Interviewer: The starting design is a nanobody against a nucleotidyltransferase domain-containing protein from Chloroflexota.

The target's sequence is: MLRKLIRRMAQALKPEKIILFGSYASGEPTPDSDIDLLVVMETSAPPAERYLTVSRLLRPRPFPVDIIVKTPEEIHQALSQGDFFIRELFDEGLTLYEQER

The nanobody, numbered sequentially along its chain, is: QVQLVESGGGLVQAGGSLRLSCAASERSRRIIAMGWFRQAPGKEREFVAAISRSGRSTDYADSVKGRFTISRDNNKNTISLQMNSLKPEDTAVYYCAARTIDSIKAPREGYPHWGQGTQVTVSS

Backbone model:
């Protein structure tokens, strides 16, 4: 189920990376937990609008999933500034897709 | 939509201790960090401490390192600030704040959600 969604997102969005984080990555999910995904991709859309593009790929929604979109530059800046949320996400997350370079 | 409720403020003599608590709405999974800011009369609001959603990472202003400890309680949407060795300079209104995942601002910035504040007064 998750693998099919990741394949669909990779084909449609051409992301640099897709990373699983949150309770499913840490191994402590509850029945009410959503799957948390970070999609790292280039986009000119402002943060508030990025979800709309991805939400179309979630129809029909296969399972409870929450998706965050950030650009490679935003990730680079966050890490250089010591952002502990982004650092923890990359240290503890599971890379589900990564574009070859 | 995020509601933050502080408690634990009060009057204490210099050298004393206080513990502040803050509870956040459980519906907001968009919160990636919670923390404390303070504002003394006639001064700008300043960062005090923050803790990550997981509880594993913390950040402290230099003025409070070694004296204040931020933690998350067993209830994952509640944070505490243990304030030891209090000084008159620590007198301020203390605000709980939450940082959201959409923020692209620097780590001590990007806190759009604030509580009403709780007064801490340290007498000499």
């Amino acid at each position: 189920m998750l693998r099919k969604l990741i394949r669909r997102m990779a084909q449609a969005l051409k992301p640099e990376k897709i990373i699983l984080f949150g309770s499913y990555a840490s191994g402590e999910p509850t029945p009410d937990s959503d799957i948390d995904l970070l999609v790292v991709m280039e986009t000119s859309a402002p943060p508030a609008e990025r979800y709309l593009t991805v939400s179309r790929l979630l129809r029909p929604r296969p399972f409870p999933v929450d998706i965050i979109v950030k650009t490679p530059e935003e990730i680079h800046q966050a890490l250089s500034q010591g952002d502990f949320f982004i650092r923890e996400l990359f240290d503890e997350g599971l890379t589900l897709y990564e574009q070859e370079r | 939509q995020v509601q933050l409720v502080e408690s634990g403020g009060g009057l204490v003599q210099a050298g004393g201790s206080l513990r502040l608590s803050c509870a956040a709405s459980e519906r907001s999974r968009r919160i990636i960090a919670m923390g404390w800011f303070r504002q003394a009369p006639g001064k700008e609001r300043e960062f005090v401490a923050a803790i990550s959603r997981s509880g594993r990472s913390t950040d402290y202003a230099d003025s409070v390192k070694g004296r204040f400890t931020i933690s998350r309680d067993n209830n994952k949407n509640t944070i505490s600030l243990q304030m030891n060795s209090l000084k008159p300079e620590d007198t301020a209104v203390y605000y709980c704040a939450a940082r959201t995942i959409d923020s692209i601002k620097a780590p001590r910035e990007g806190y759009p959600h604030w509580g009403q504040g709780t007064q801490v007064t340290v007498s000499s």

How does it sit?

Designer: Every structure and every effect on binding here is computed rather than measured. In the binder's CDR1, R29 pairs with target D34, while I32 and A33 lie against target F85 and F84. In CDR2, S52, S54 and S57 hydrogen-bond to target E88, and R56 pairs with target E92. In CDR3, R99 forms a salt bridge with target D83, and I101 rests on target F21, I68 and F85.

Interviewer: The first step mutates the binder with R30L and R56L. What do those arginines do?

Designer: R30 grazes target I68, and R56 makes the salt bridge to target E92. Replacing both is predicted to be very harmful. No reliable pose emerges. Losing the charge pair may contribute, but the two mutations aren't separated.

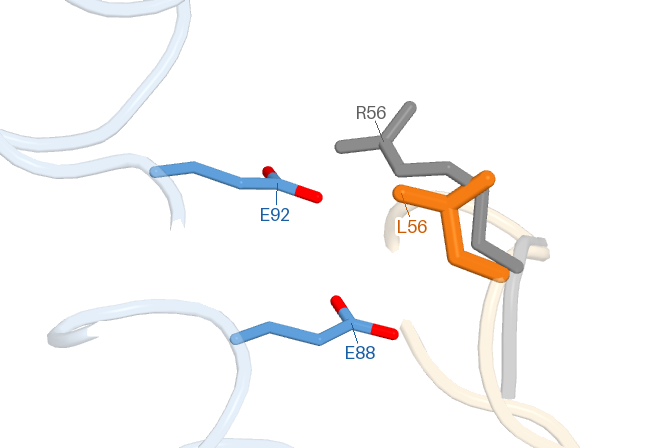
R56L laid onto the earlier pose near target E88 and E92, with the old side chain gray, the new one orange and target residues blue. The close-ups each come from a single predicted structure, whose polar contacts are dashed; a bond that most other predictions lack is treated as absent in the text.

Interviewer: What about I104G, in CDR3?

Designer: I104 leans on target E74. Without its side chain the design ranks about the same, so the start remains the current lead. Glycine makes no lasting contact, which suggests this packing contributes little.

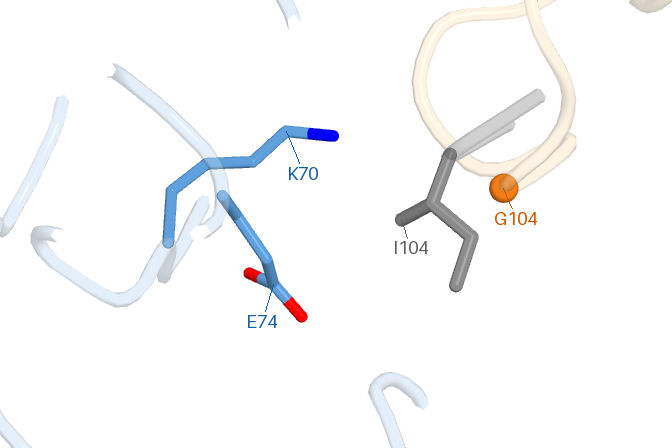
I104G beside target K70 and E74.

Interviewer: And I104L, reshaping the side chain that meets target E74?

Designer: It is predicted to be harmless, with no gain, and isn't kept. Leucine reaches target P47 as well as E74, so an added contact need not improve a design.

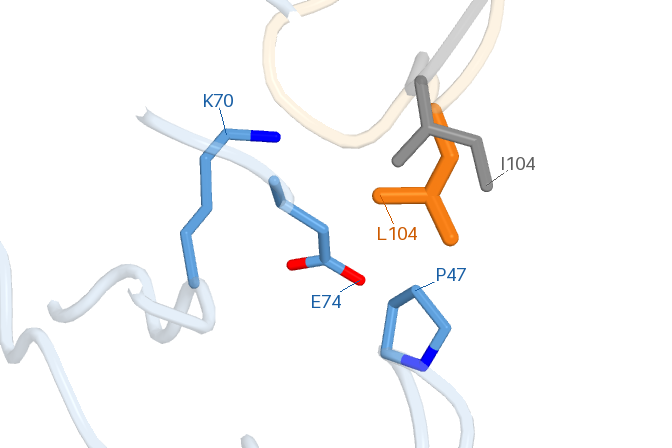
I104L with target P47, K70 and E74.

Interviewer: How does R56Y fare?

Designer: It replaces the arginine paired with target E92, and the variant is a poorer predicted binder. Tyrosine only brushes target E88. A neutral ring probably can't stand in for a positive charge beside these glutamates.

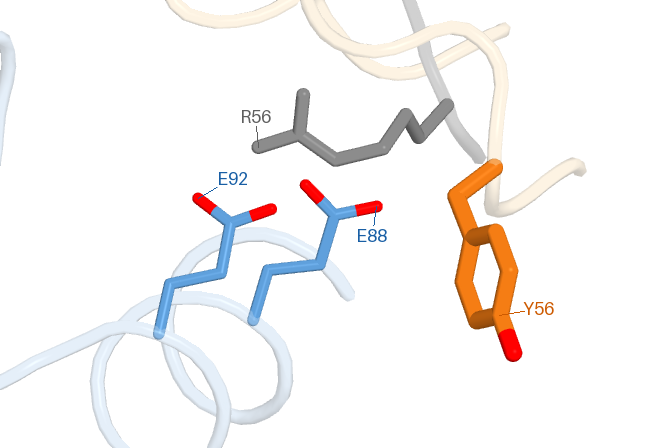
R56Y near target E88 and E92.

Interviewer: Suppose R53Y and I104F come together.

Designer: R53 lightly touches target F21 and G22, and I104 meets target E74. This pair ranks worse. The pose shifts: Y53 has no stable contact, F104 lies on target K70, and I101 leaves target F85, although R56 gains packing against target E92. The rings may fit poorly in the original orientation, and either could be responsible.

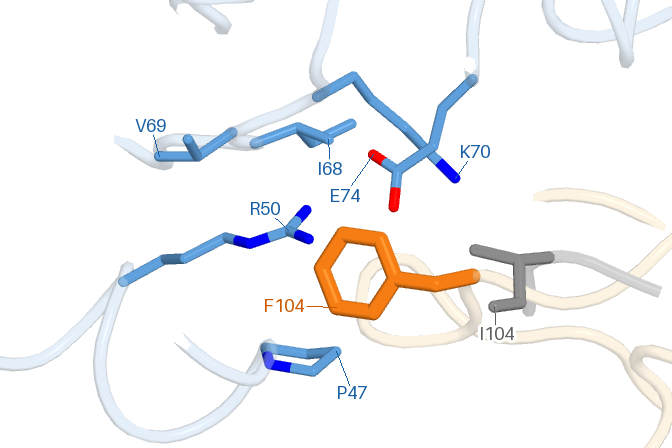
I104F among target residues including P47, K70 and E74.

Interviewer: What happens with S52N and D59N?

Designer: S52 sits against target F84 and hydrogen-bonds to target E88, while D59 skims that same phenylalanine. The combination is expected to hurt badly. The binder can't be placed with confidence. Perhaps asparagine is too long for the serine's niche, though D59N could also matter.

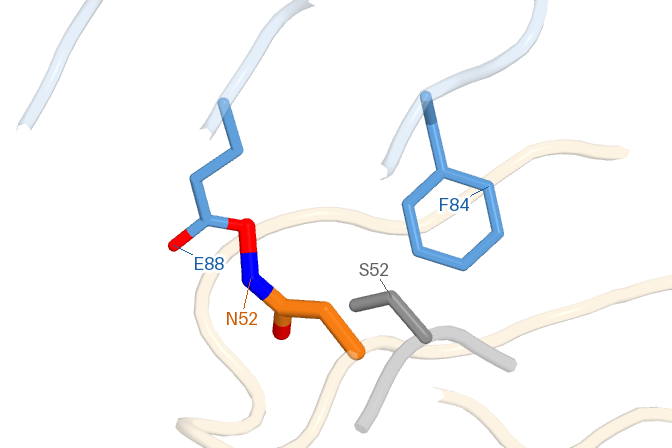
S52N beside target F84 and E88.

Interviewer: And S57K with T58Y?

Designer: S57 contacts target F84 and hydrogen-bonds to target R87 and E88, with a backbone bond to the latter too. T58 just reaches target F84. The variant ranks far worse and has no dependable pose. Losing the serine's short polar side chain is a plausible cause, but tyrosine adds bulk at the same time.

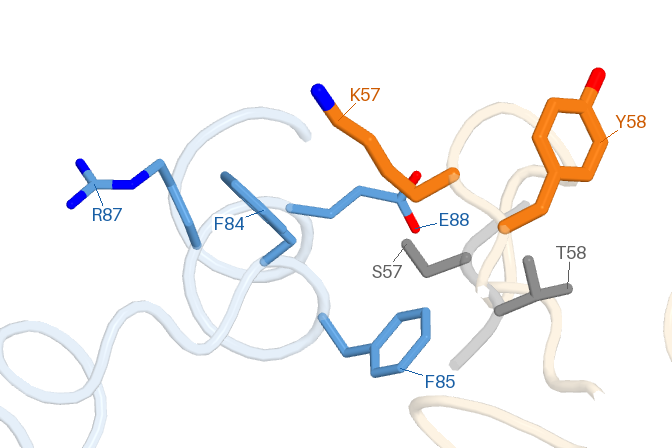
S57K and T58Y with target F84, F85, R87 and E88.

Interviewer: What does S57D do on its own?

Designer: It changes only the serine bonded to target R87 and E88, and gives a much poorer predicted binder. Again the pose is uncertain. Aspartate likely puts a negative charge beside target E88, where the hydroxyl could donate a hydrogen bond.

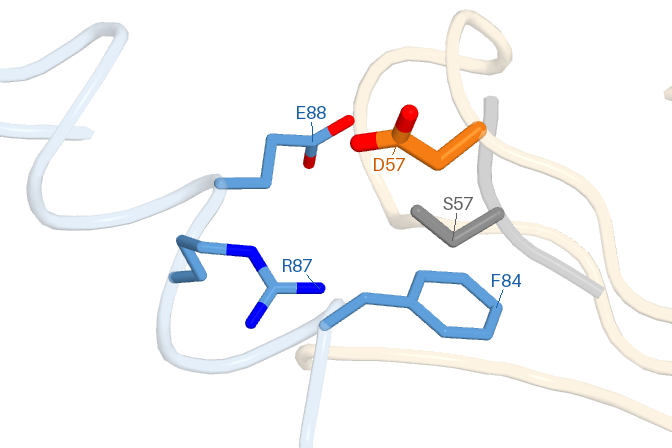
S57D near target F84, R87 and E88.

Interviewer: The next step combines S52T and P107G. How does it go?

Designer: S52 touches target F84 and bonds to target E88, and P107 rests on target Q81 and D83. The pair is predicted to be helpful and becomes the current lead. T52 keeps the serine's contacts and adds packing on target E88, while G107 makes a backbone hydrogen bond to target D83. Threonine may fill space while preserving the hydroxyl, and glycine may let the loop settle, but neither is isolated.

Elsewhere, R53 and R56 gain salt bridges to target D36 and E28 respectively. S57 shifts its packing from target F84 to E88, and I101 loses target F21 and F85.

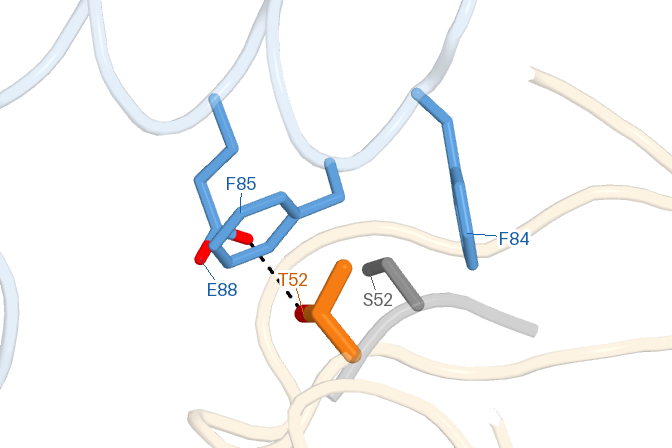
S52T with target F84, F85 and E88.

Interviewer: On that background, what about I101P?

Designer: I101 now lies against target I68 alone. Proline ranks better and is carried forward. It keeps that contact and adds a backbone hydrogen bond to target K70, although R56 loses its bridge to target E28. The ring may hold CDR3 in a shape that suits this strand of the target.

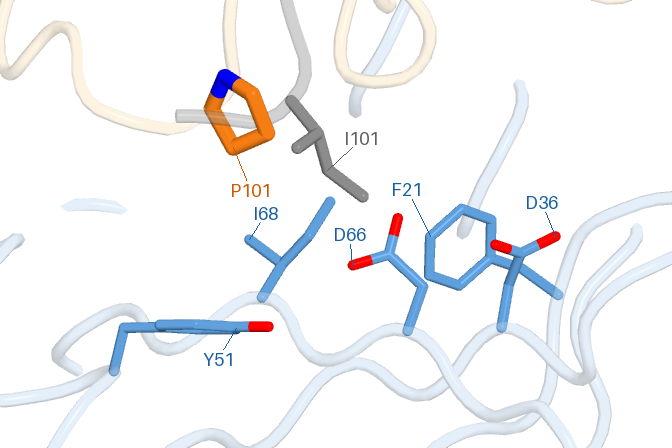
I101P among target residues including F21, D66 and I68.

Interviewer: What if T52S is paired with D59W?

Designer: In the current lead, T52 nestles against target F84, F85 and E88, bonding to the glutamate, and D59 lies on target F84. These mutations are predicted to be very harmful. No convincing pose remains. Tryptophan might crowd the phenylalanine while serine gives up packing, but their shares are unknown.

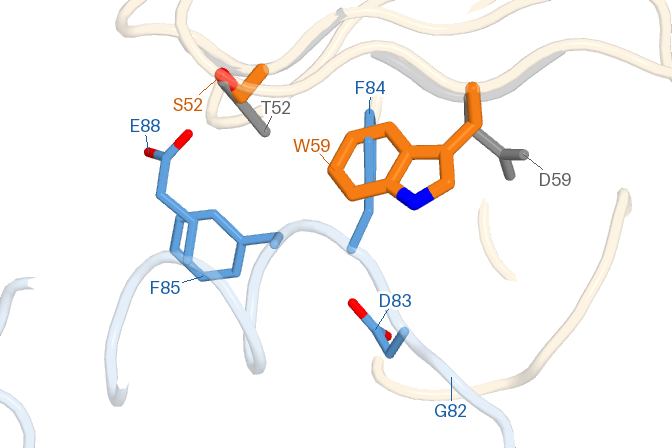
T52S and D59W laid onto the earlier pose, near target residues including F84, F85 and E88.

Interviewer: And S57K together with R99F?

Designer: S57 holds target E88 through hydrogen bonds and packing, and R99 pairs with target D83. This step ranks far worse, leaving the binder's placement unresolved. Both mutations disturb partners of acidic target residues, so either could account for it.

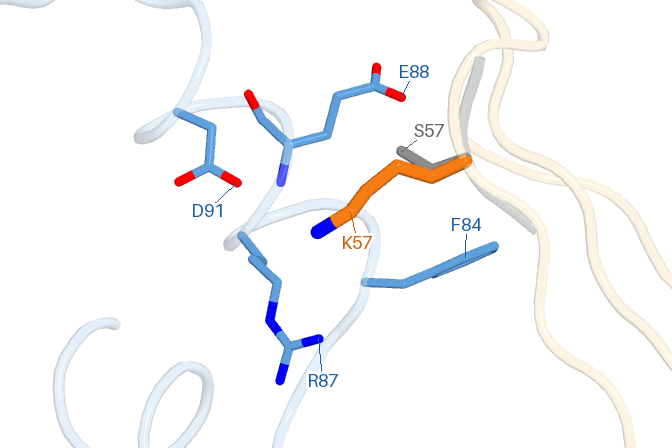
S57K laid onto the earlier pose, beside target F84, R87, E88 and D91.

Interviewer: How about I104G, this time with P112D?

Designer: I104 now rests on target P47, and P112 has no consistent target contact. The result is a better predicted binder and becomes the current lead. G104 only grazes target P47 and K70, and D112 likewise has no steady partner. D102 gains packing on target A48, while P101 and S103 lose their backbone bonds to target K70.

The contacts don't readily explain the gain. I104G made no difference earlier, but the background has changed, so P112D can't simply take the credit.

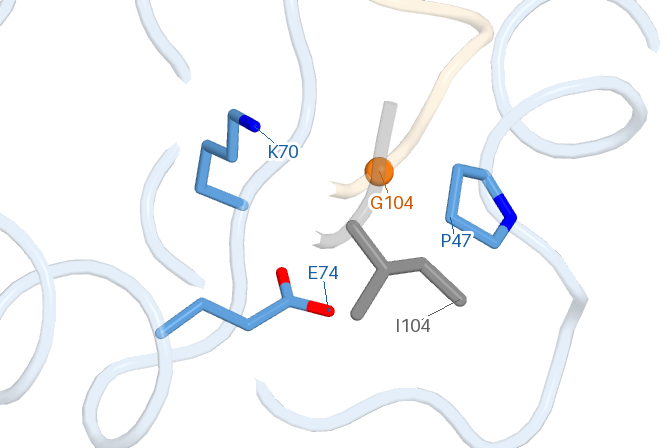
I104G near target P47, K70 and E74.

Interviewer: Back in CDR1, what does R30W do?

Designer: R30 lies against target D66 at this point. The swap is expected neither to help nor to hurt, so arginine stays. Tryptophan finds no regular contact, suggesting the interface depends little on this side chain.

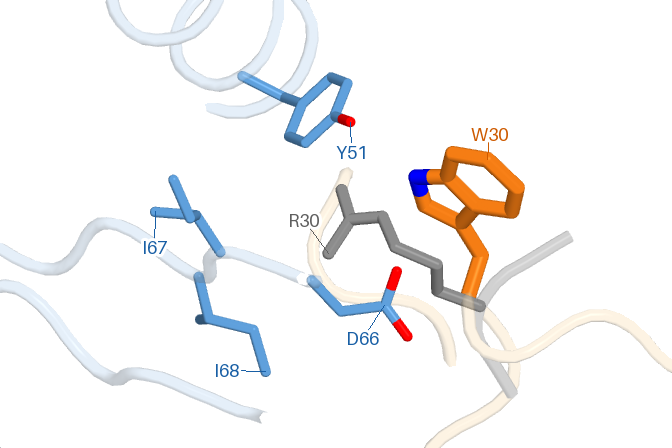
R30W with target Y51, D66, I67 and I68.

Interviewer: What about T52S and G107P, restoring both original residues?

Designer: T52 contacts target F84, F85 and E88, and G107 has its backbone bond to target D83. Going back is expected to hurt a great deal. Serine keeps the hydrogen bond to target E88 but packs only against F84, and proline trades the backbone bond for contact with target Q81 and D83. A106 also loses target A78.

S57 regains target F84 and P101 its bond to target K70, apparently without compensating. This supports T52 and G107 as a pair, without showing which matters more.

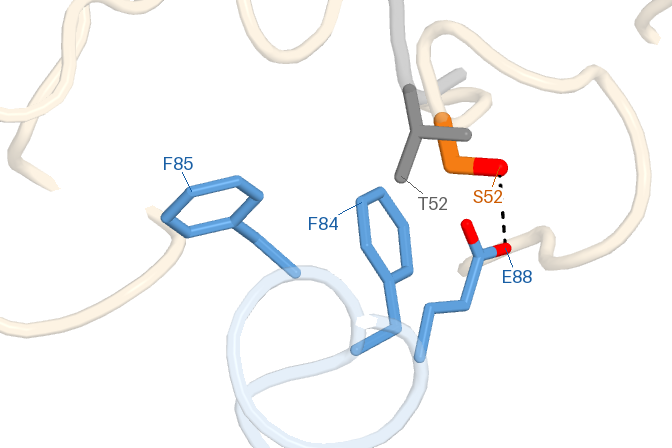
T52S beside target F84, F85 and E88.

Interviewer: And R56V with S57F?

Designer: R56 packs and pairs with target E92, and S57 bonds to target E88. The variant is a far poorer predicted binder. Valine merely brushes target E88. Phenylalanine spreads over target R87, E88 and D91 and keeps the backbone bond, while T52 loses target F85. Nonpolar contact probably can't replace the salt bridge and hydroxyl bond on such a charged surface.

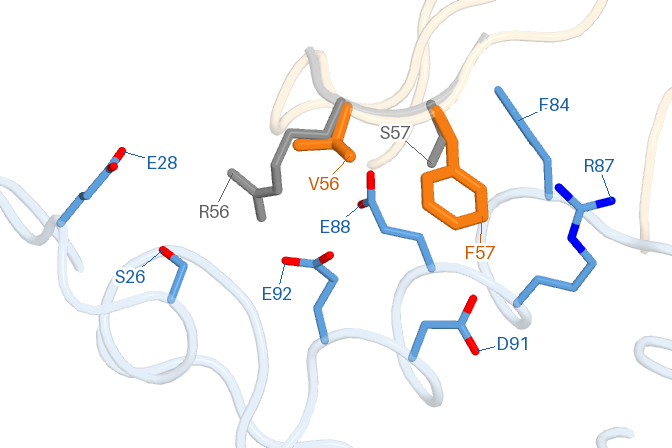
R56V and S57F among target residues including R87, E88, D91 and E92.

Interviewer: What does T58F change?

Designer: T58 has only glancing contact with target F84. The mutation is predicted to be harmless but brings no benefit, and isn't kept. Phenylalanine makes the same faint contact, so the side chain probably points away. That tolerance hints that S57K was the larger problem when paired with T58Y.

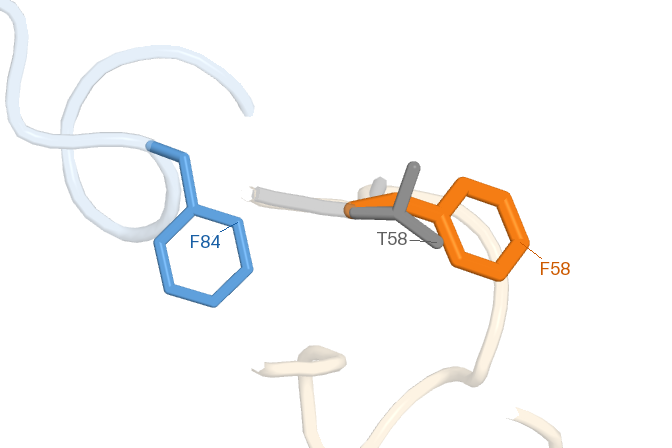
T58F near target F84.

Interviewer: And P101L?

Designer: P101 sits on target I68. Leucine ranks worse, so proline stays. The local contact survives, but T52 loses target F85 and D102 loses target A48. Since proline outranks both leucine and isoleucine, backbone shape likely matters more here than hydrophobic bulk.

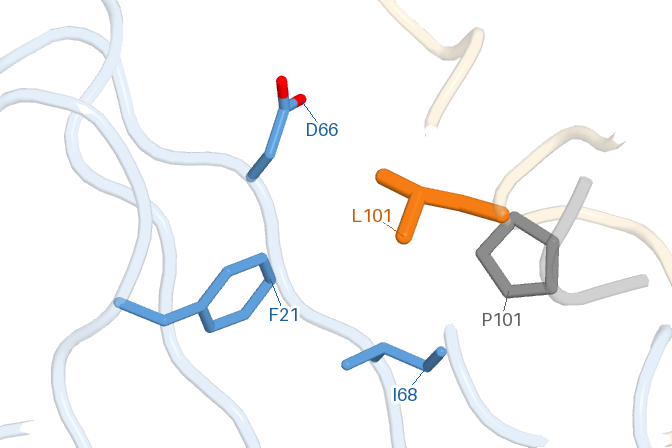
P101L with target F21, D66 and I68.

Interviewer: Which design comes out best overall?

Designer: The one carrying S52T, I101P, I104G, P107G and P112D. It ranks far better than the start, and its interface is predicted with confidence.

Its sequence is: QVQLVESGGGLVQAGGSLRLSCAASERSRRIIAMGWFRQAPGKEREFVAAITRSGRSTDYADSVKGRFTISRDNNKNTISLQMNSLKPEDTAVYYCAARTPDSGKAGREGYDHWGQGTQVTVSS

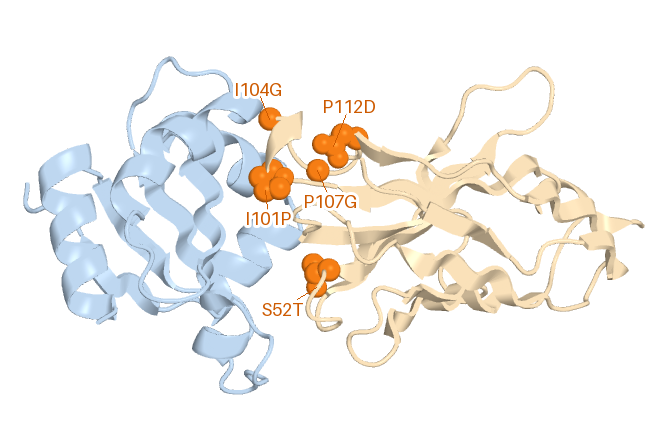
The whole final complex, with the target pale blue, the binder pale orange and side chains that differ from the start as orange spheres.

Interviewer: So what does this target want from a binder?

Designer: The predictions favor close packing around target F84 and F85, supplied by binder I32, A33, A50, T52 and D59. Beside that patch, they favor small hydroxyl side chains for target E88: threonine at binder position 52 and serine at 57. S54 joins them, though it is never varied.

They also favor arginine at binder position 56, facing target E92. R53 and R99 pair with target D36 and D83, but neither is changed alone, so their importance is less certain. In CDR3, shape seems to count more than size, with proline preferred at 101 and glycine at 107 alongside T52.

Binder positions 30, 58 and 104 tolerate the single mutations tried. What the predictions disfavor is an acid at 57 next to target E88, giving up the positive charge at 56, and combinations that put larger side chains in place of the hydroxyls at 52 or 57.